Changing a nanobody against a DUF2325 domain-containing protein

The starting design was a nanobody of 117 residues, modelled against a DUF2325 domain-containing protein from Eubacteriales. Every structure and outcome here is a computed prediction, and none was measured in an assay. Numbering runs sequentially along each chain.

Target sequence: MKKAIAAKRITIVGGNENWVKKLRQEFPNWKFVSASVSSTVDNMSILKAERVILFTDTLGHSNYYKFMQTIQSHHIPFSFLHGVNIERNIIQIYDDIFEKR

Starting nanobody: QVQLQESGGGLVQAGGSLRLSCAASGSISSFNFIGWYRQAPGKQRELVAVINDGGTNYADSVKGRFTISRDNAKNTVYLQMDSLRPEDTAVYYCNAAYGFGRGDNYWGQGTQVTVSS

Backbone model:
């Protein structure tokens, strides 16, 4: 499960700082973009992503607009996640990537 | 599963007004985000307006002219478009995104808005 998603180009937007620190250690190749108002949207991390993961409990209203404009204009796959349960979130990311639709 | 249906498009002269409606088959209060996108011929789809529990946001090109609102009792989202310009001509799509995970990203079929000079 974790090895399968570690090789994917994943961009994480937002998330709890402690949770994100653990994810960076587990998935060093993933990209992590801050949801703070002072951050400039990192378009290259989003544009190159196989999937963008948006943590809705850390997204401000104006930041949602910026991220979703890029994502939807370029048809980039995305997911909404929330909460701090790392194992639930990892399982959901795996399912989002590999579950057939 | 939620279905979205747009209505209210049409032909209008520059400076005129239209009100678009997006009727949902389910409760719109459960959506993380709901909003309007538009796509003119040969152009990329662009976000026009979004509404959630935290408020509203608009593209710079429509601020002060367009207003998004919702009526949770009717499961309907509105886009009031005033002071219309020829560059507002596009197919307008309602979009709703909610849930946990890859989630439910629902699009309506679109409604044409044509603004003549």

The binder's CDR3 lay along the target's strand from F78 to L81, with binder G101 hydrogen-bonded backbone to backbone with target F80. In CDR1, binder F33 rested on target Y64 and F80, while CDR2 met target H61, Y64 and Y65. The framework also took part, with binder Y37 and W107 against target Q72. Each trial changed the current lead, at first this design, and was compared with it.

Trial 1 made N57Y, A97V and G101Y, and predicted affinity roughly matched the current lead. Binder Y57 kept target Y65 but left H61, and binder V97 reached target F78 as well as F80. Binder Y101 retained the backbone bond and added packing on target H82 and Q92. However, binder N52 lost its bond to target H61, and binder F100 left target L81 and Q92. Gains and losses may have cancelled, and the changes were set aside.

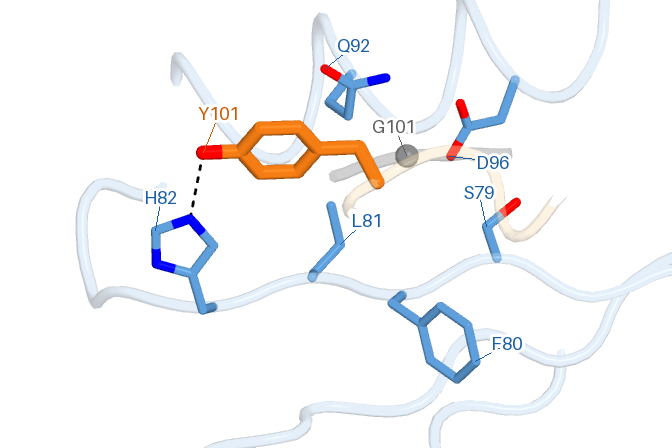
G101Y near target F80, H82 and Q92, with the old side chain gray, the new one orange and target residues blue. Here and below, any dashes link polar atoms that lie close in one sampled model; some don't hold up in repeat predictions, and the text doesn't count them.

Trial 2 tried G101T, and the binder was predicted to be looser. No reliable pose emerged. The glycine had bonded to the backbone of target F80, and a threonine, which branches close to the main chain, may have suited that loop shape poorly.

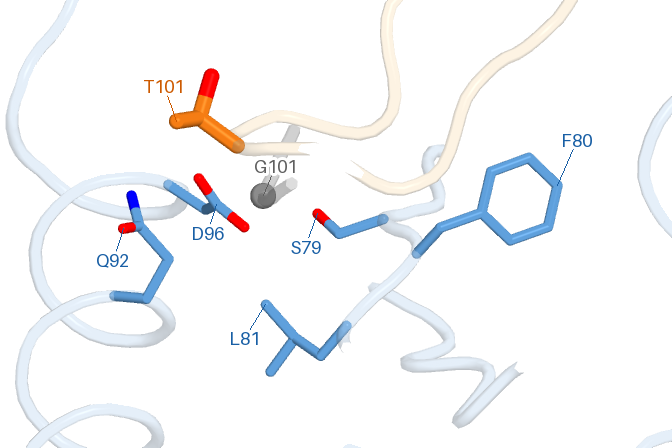
G101T near target S79, F80 and L81.

Trial 3 combined N57Y, G99K and G103T, which strengthened predicted binding. Binder Y57 lay against target S62 and Y65, having left H61. Binder K99 rested on target F80 and H82, where glycine had only grazed F80. Binder T103, replacing a glycine with no steady contact, covered target F78, S79 and F80 and hydrogen-bonded to the F80 backbone. Binder N52 switched its bond from target H61 to Y65, while binder L47 left target Y65 and binder F100 left target L81. Giving the glycines side chains plausibly filled space along the strand, though no change could be credited alone. This became the current lead.

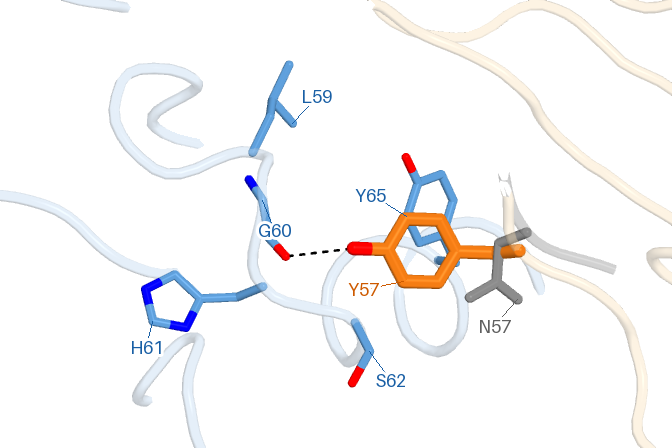
N57Y near target H61, S62 and Y65.

In trial 4, given N32S and F33R, the binder was expected to bind far worse. The model could not place it with confidence. Binder N32 had touched target L59 and F80, and in this lead binder F33 sat among target L59, Y64, Y65, M68 and F80. A long, positively charged arginine may have fitted that largely hydrophobic patch badly, although the serine's share was unknown.

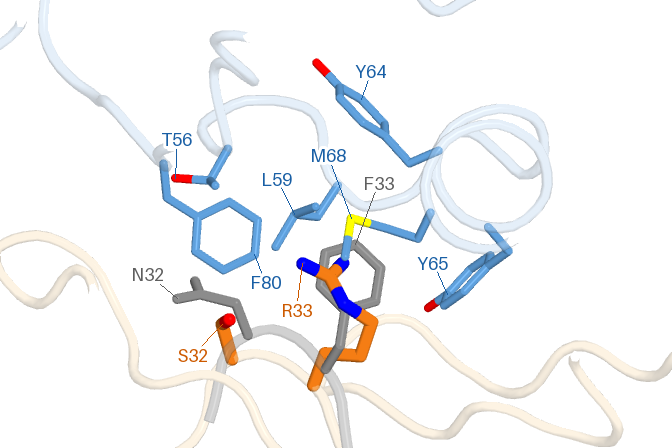
F33R and N32S laid onto the earlier design's pose, near target L59, Y64, M68 and F80.

Trial 5 made F33M, Y57D and D104A, and predicted affinity probably decreased. Of the phenylalanine's partners, binder M33 kept only target M68. Binder D57 still touched target Y65 but not S62, and binder A104 gave up the aspartate's salt bridge with target R101. Each position lost something, so any of them could have contributed. The lead stayed.

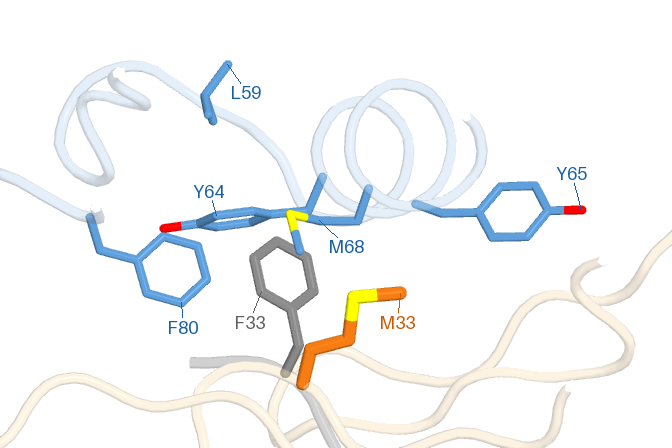
F33M near target Y64, M68 and F80.

Trial 6 tested G101Y alone, and the modelled binder came out looser. In this lead the glycine only brushed target Q92, and the tyrosine did no more. Binder L47 gained a backbone hydrogen bond to target Q69, but binder F33 lost target M68 and binder K99 lost its packing on target F80. The ring apparently disturbed other contacts without finding a place of its own.

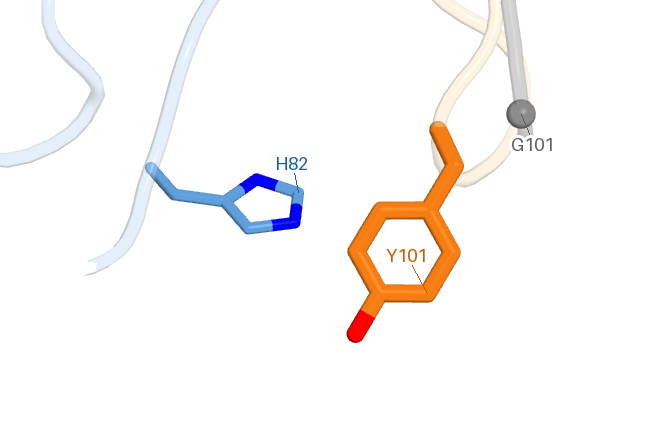
G101Y near target H82.

Trial 7 brought together A97R, T103D and N105Y, which greatly weakened predicted binding. There was no dependable pose. All three original residues had touched target F78, and binder N105 had also hydrogen-bonded to target Q72. Charges and extra bulk against this aromatic surface were a plausible cause, but their effects could not be separated.

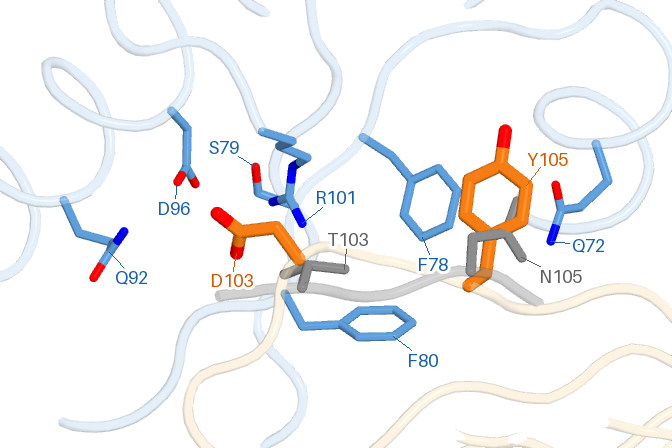
T103D and N105Y laid onto the earlier design's pose, near target Q72, F78 and F80.

In trial 8, with A97V alone, the binder was expected to bind far worse. It had no convincing pose. The alanine had rested on target F78 and F80, and valine would ordinarily suit such nonpolar neighbours. Since the variant in trial 1 had accommodated it, the surrounding binder residues probably mattered, but the contacts did not show how.

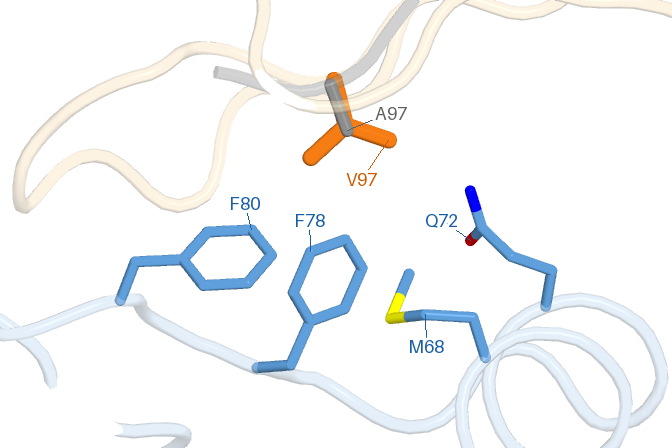
A97V near target F78 and F80.

Trial 9 made F33D, and predicted affinity decreased. Binder D33 packed on target Y64 and hydrogen-bonded to it, as binder N32 now also did. The phenylalanine's contacts with target L59, Y65, M68 and F80 were gone. Binder Y57 also left target S62, and binder K99 left target H82. In this setting, the new polar bonds seemingly did not repay the lost packing.

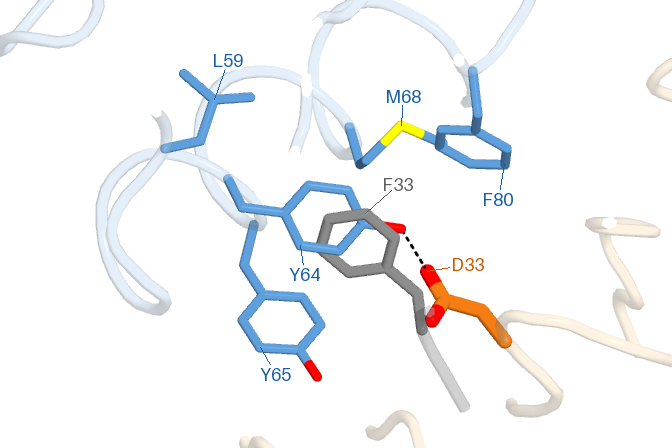
F33D near target Y64, M68 and F80.

Trial 10 joined F33D with R102Y and N105F, and the binder was predicted to be much looser. No trustworthy pose was found. Besides losing the ring at position 33, the binder lost R102's salt bridge with target E99 and N105's hydrogen bond to target Q72. The drop was larger than with F33D alone, suggesting that one or both CDR3 replacements added to the cost.

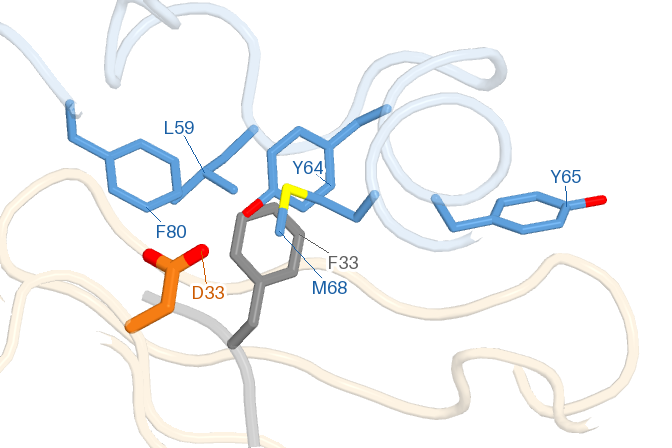
F33D near target L59, Y64 and F80.

Trial 11 tested R102G, which sharply weakened predicted binding. The pose became uncertain. The binder's arginine had paired with target E99 and lain against target R101. Glycine could do neither and would also make the loop more flexible. Because this change came alone, it was good evidence that the arginine mattered in this lead.

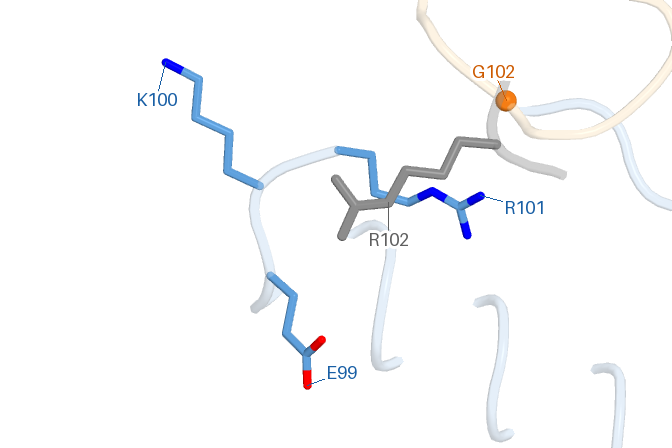
R102G near target E99, K100 and R101.

In trial 12, given F33W, G101E and T103S, the binder was expected to bind much worse. It could not be placed reliably. Tryptophan may have crowded the patch around target Y64, glutamate brought a negative charge to a loop near the target's acidic residues, and serine lacked the threonine's methyl group for packing along the strand. These remained untested possibilities.

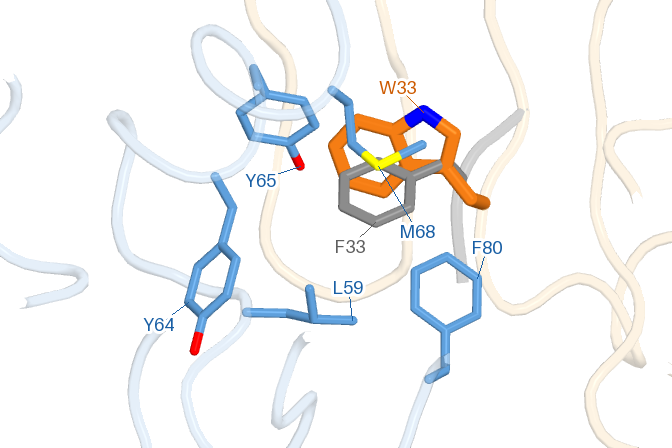
F33W laid onto the earlier design's pose, near target Y64, M68 and F80.

Trial 13 made V50M, K99F and T103M, and predicted affinity fell steeply. Again no pose was dependable. Binder V50 had touched target Y65, while binder K99 and T103 had lined the strand at target F80. All the replacements were hydrophobic and bulkier, so shape may have mattered more here than added nonpolar surface.

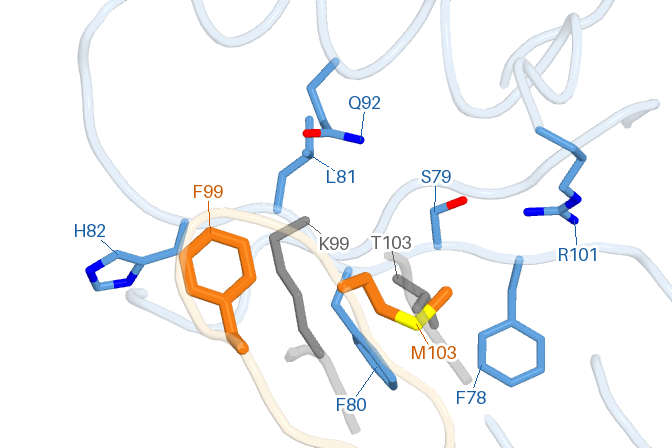
T103M and K99F near target F78, F80 and H82.

Trial 14 paired F33D with A97V, and the binder was predicted to be tighter. Binder D33 again hydrogen-bonded to target Y64 and packed on it. Binder V97 touched target F78 and F80, as the alanine had, and binder Y57 left target S62. Each change alone had lowered predicted binding in this same lead, so the benefit belonged to the pair. Positions 33 and 97 had both bordered target F80, and shrinking one may have made room for enlarging the other, though the contacts did not establish this. The pair joined the current lead.

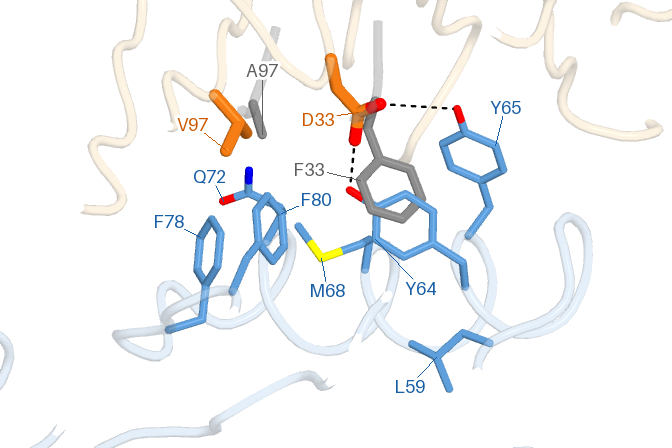
F33D and A97V near target Y64, F78 and F80.

Trial 15 tried Y57F, which left predicted binding about as it was. Binder F57 kept the packing on target Y65 and dropped a contact with H61 seen for the tyrosine in this comparison. The hydroxyl therefore seemed to contribute little. The lead kept its tyrosine.

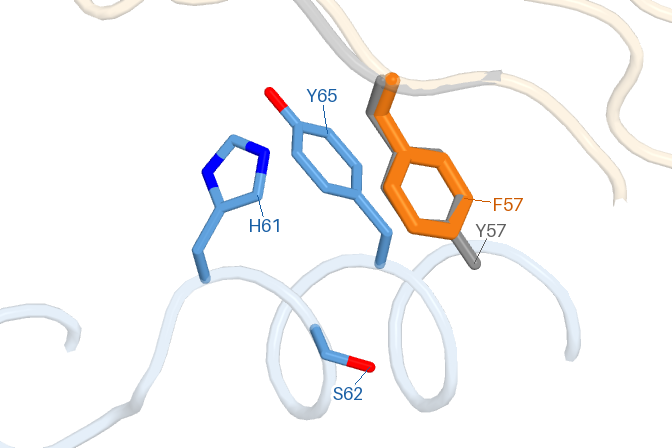
Y57F near target H61, S62 and Y65.

In trial 16, given G101Y, the binder was expected to bind better. Where glycine had only skimmed target Q92, binder Y101 packed on target Q92 and D95, hydrogen-bonded to D95 and bonded to Q92 through the backbone. Tyrosine suited this polar helix surface by offering both a ring and a hydroxyl. The lead differed from that of trial 6 only by F33D and A97V, which may have shifted the loop enough to seat the ring. This variant became the current lead.

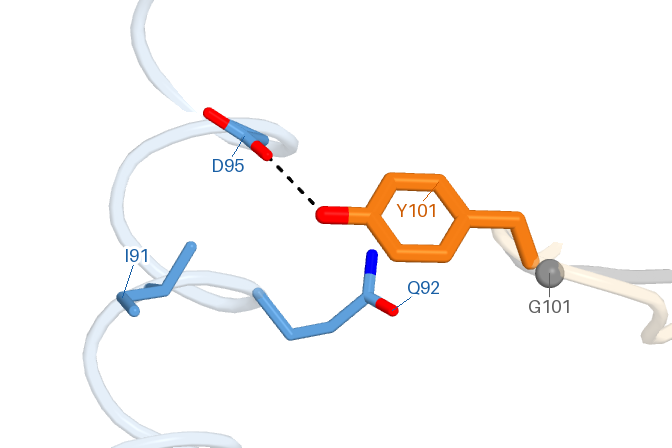
G101Y near target I91, Q92 and D95.

Trial 17 made N52K, Y57D and T103Y, and predicted affinity decreased greatly. The model gave no credible pose. Binder N52 had hydrogen-bonded to target Y65 and binder Y57 had packed on it, so both of these contacts were disturbed together. A tyrosine may also have been too large for the place binder T103 had held against the strand.

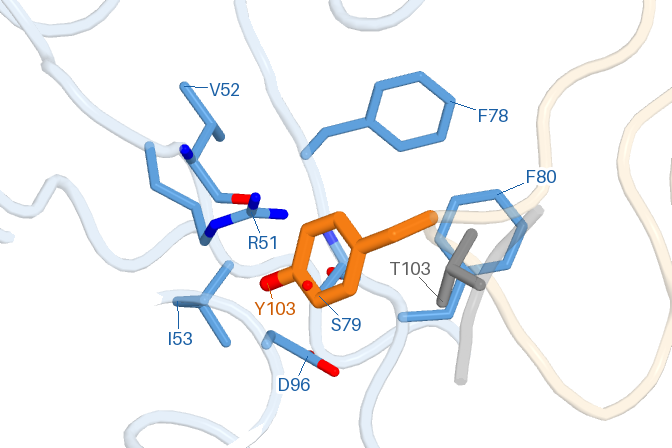
T103Y laid onto the earlier design's pose, near target F78, S79 and F80.

Trial 18 combined R102K and T103K, and the modelled binder was far looser. Binder R102 had packed on target R101 despite their like charges, whereas binder K102 only grazed target Q92, E99 and R101. Binder K103 merely brushed target R51, F78 and S79, losing the bond to the F80 backbone. Binder Y57 gained target H61, but binder K99 lost its bond to the target F80 backbone, and binder Y101 lost its bonds to target Q92 and D95. The lysines appeared to loosen CDR3 broadly, and neither was kept.

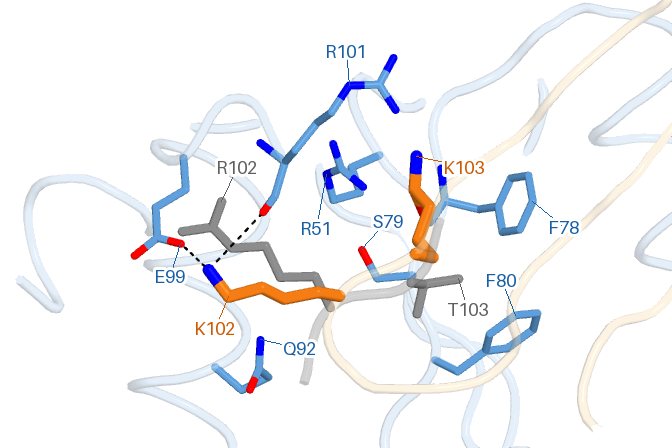
R102K and T103K near target R51, F78, E99 and R101.

The best design overall came from trial 16 and carried F33D, N57Y, A97V, G99K, G101Y and G103T. It was predicted to bind far better than the start, with moderate confidence in the modelled interface.

Final nanobody: QVQLQESGGGLVQAGGSLRLSCAASGSISSFNDIGWYRQAPGKQRELVAVINDGGTYYADSVKGRFTISRDNAKNTVYLQMDSLRPEDTAVYYCNAVYKFYRTDNYWGQGTQVTVSS

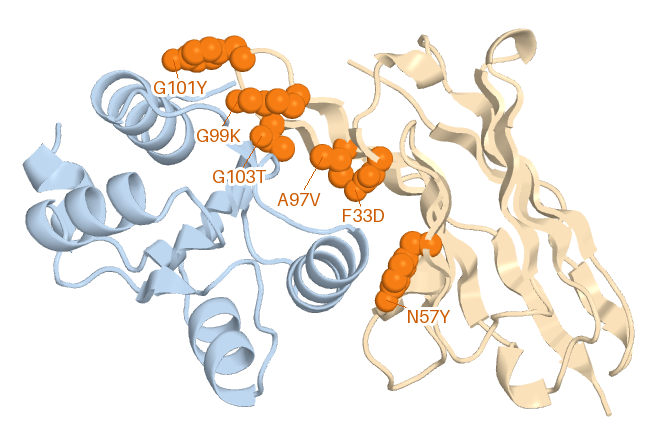
The final complex, with the target pale blue, the binder pale orange and side chains that differ from the start as orange spheres.

The predictions favored a binder that covered the target strand from F78 to F80, using a compact valine at binder position 97, and lysine at 99 and threonine at 103 to pack there and bond to the F80 backbone. On the neighbouring helix, they favored aspartate at binder 33 against target Y64, but only together with that valine. Target Y65 was met by binder N52 and an aromatic ring at 57, either tyrosine or phenylalanine. Tyrosine at binder 101 helped when it could engage target Q92 and D95. Arginine at binder 102 was worth keeping, and binder Y37, N95, N105 and W107 met target Q72.

The predictions disfavored glycine at binder 102 and every combination that replaced T103, whether with a charged, larger or smaller residue, although that position was never changed alone. They also warned against judging positions 33, 97 and 101 separately, since the predicted effect of each depended on the rest of the binder.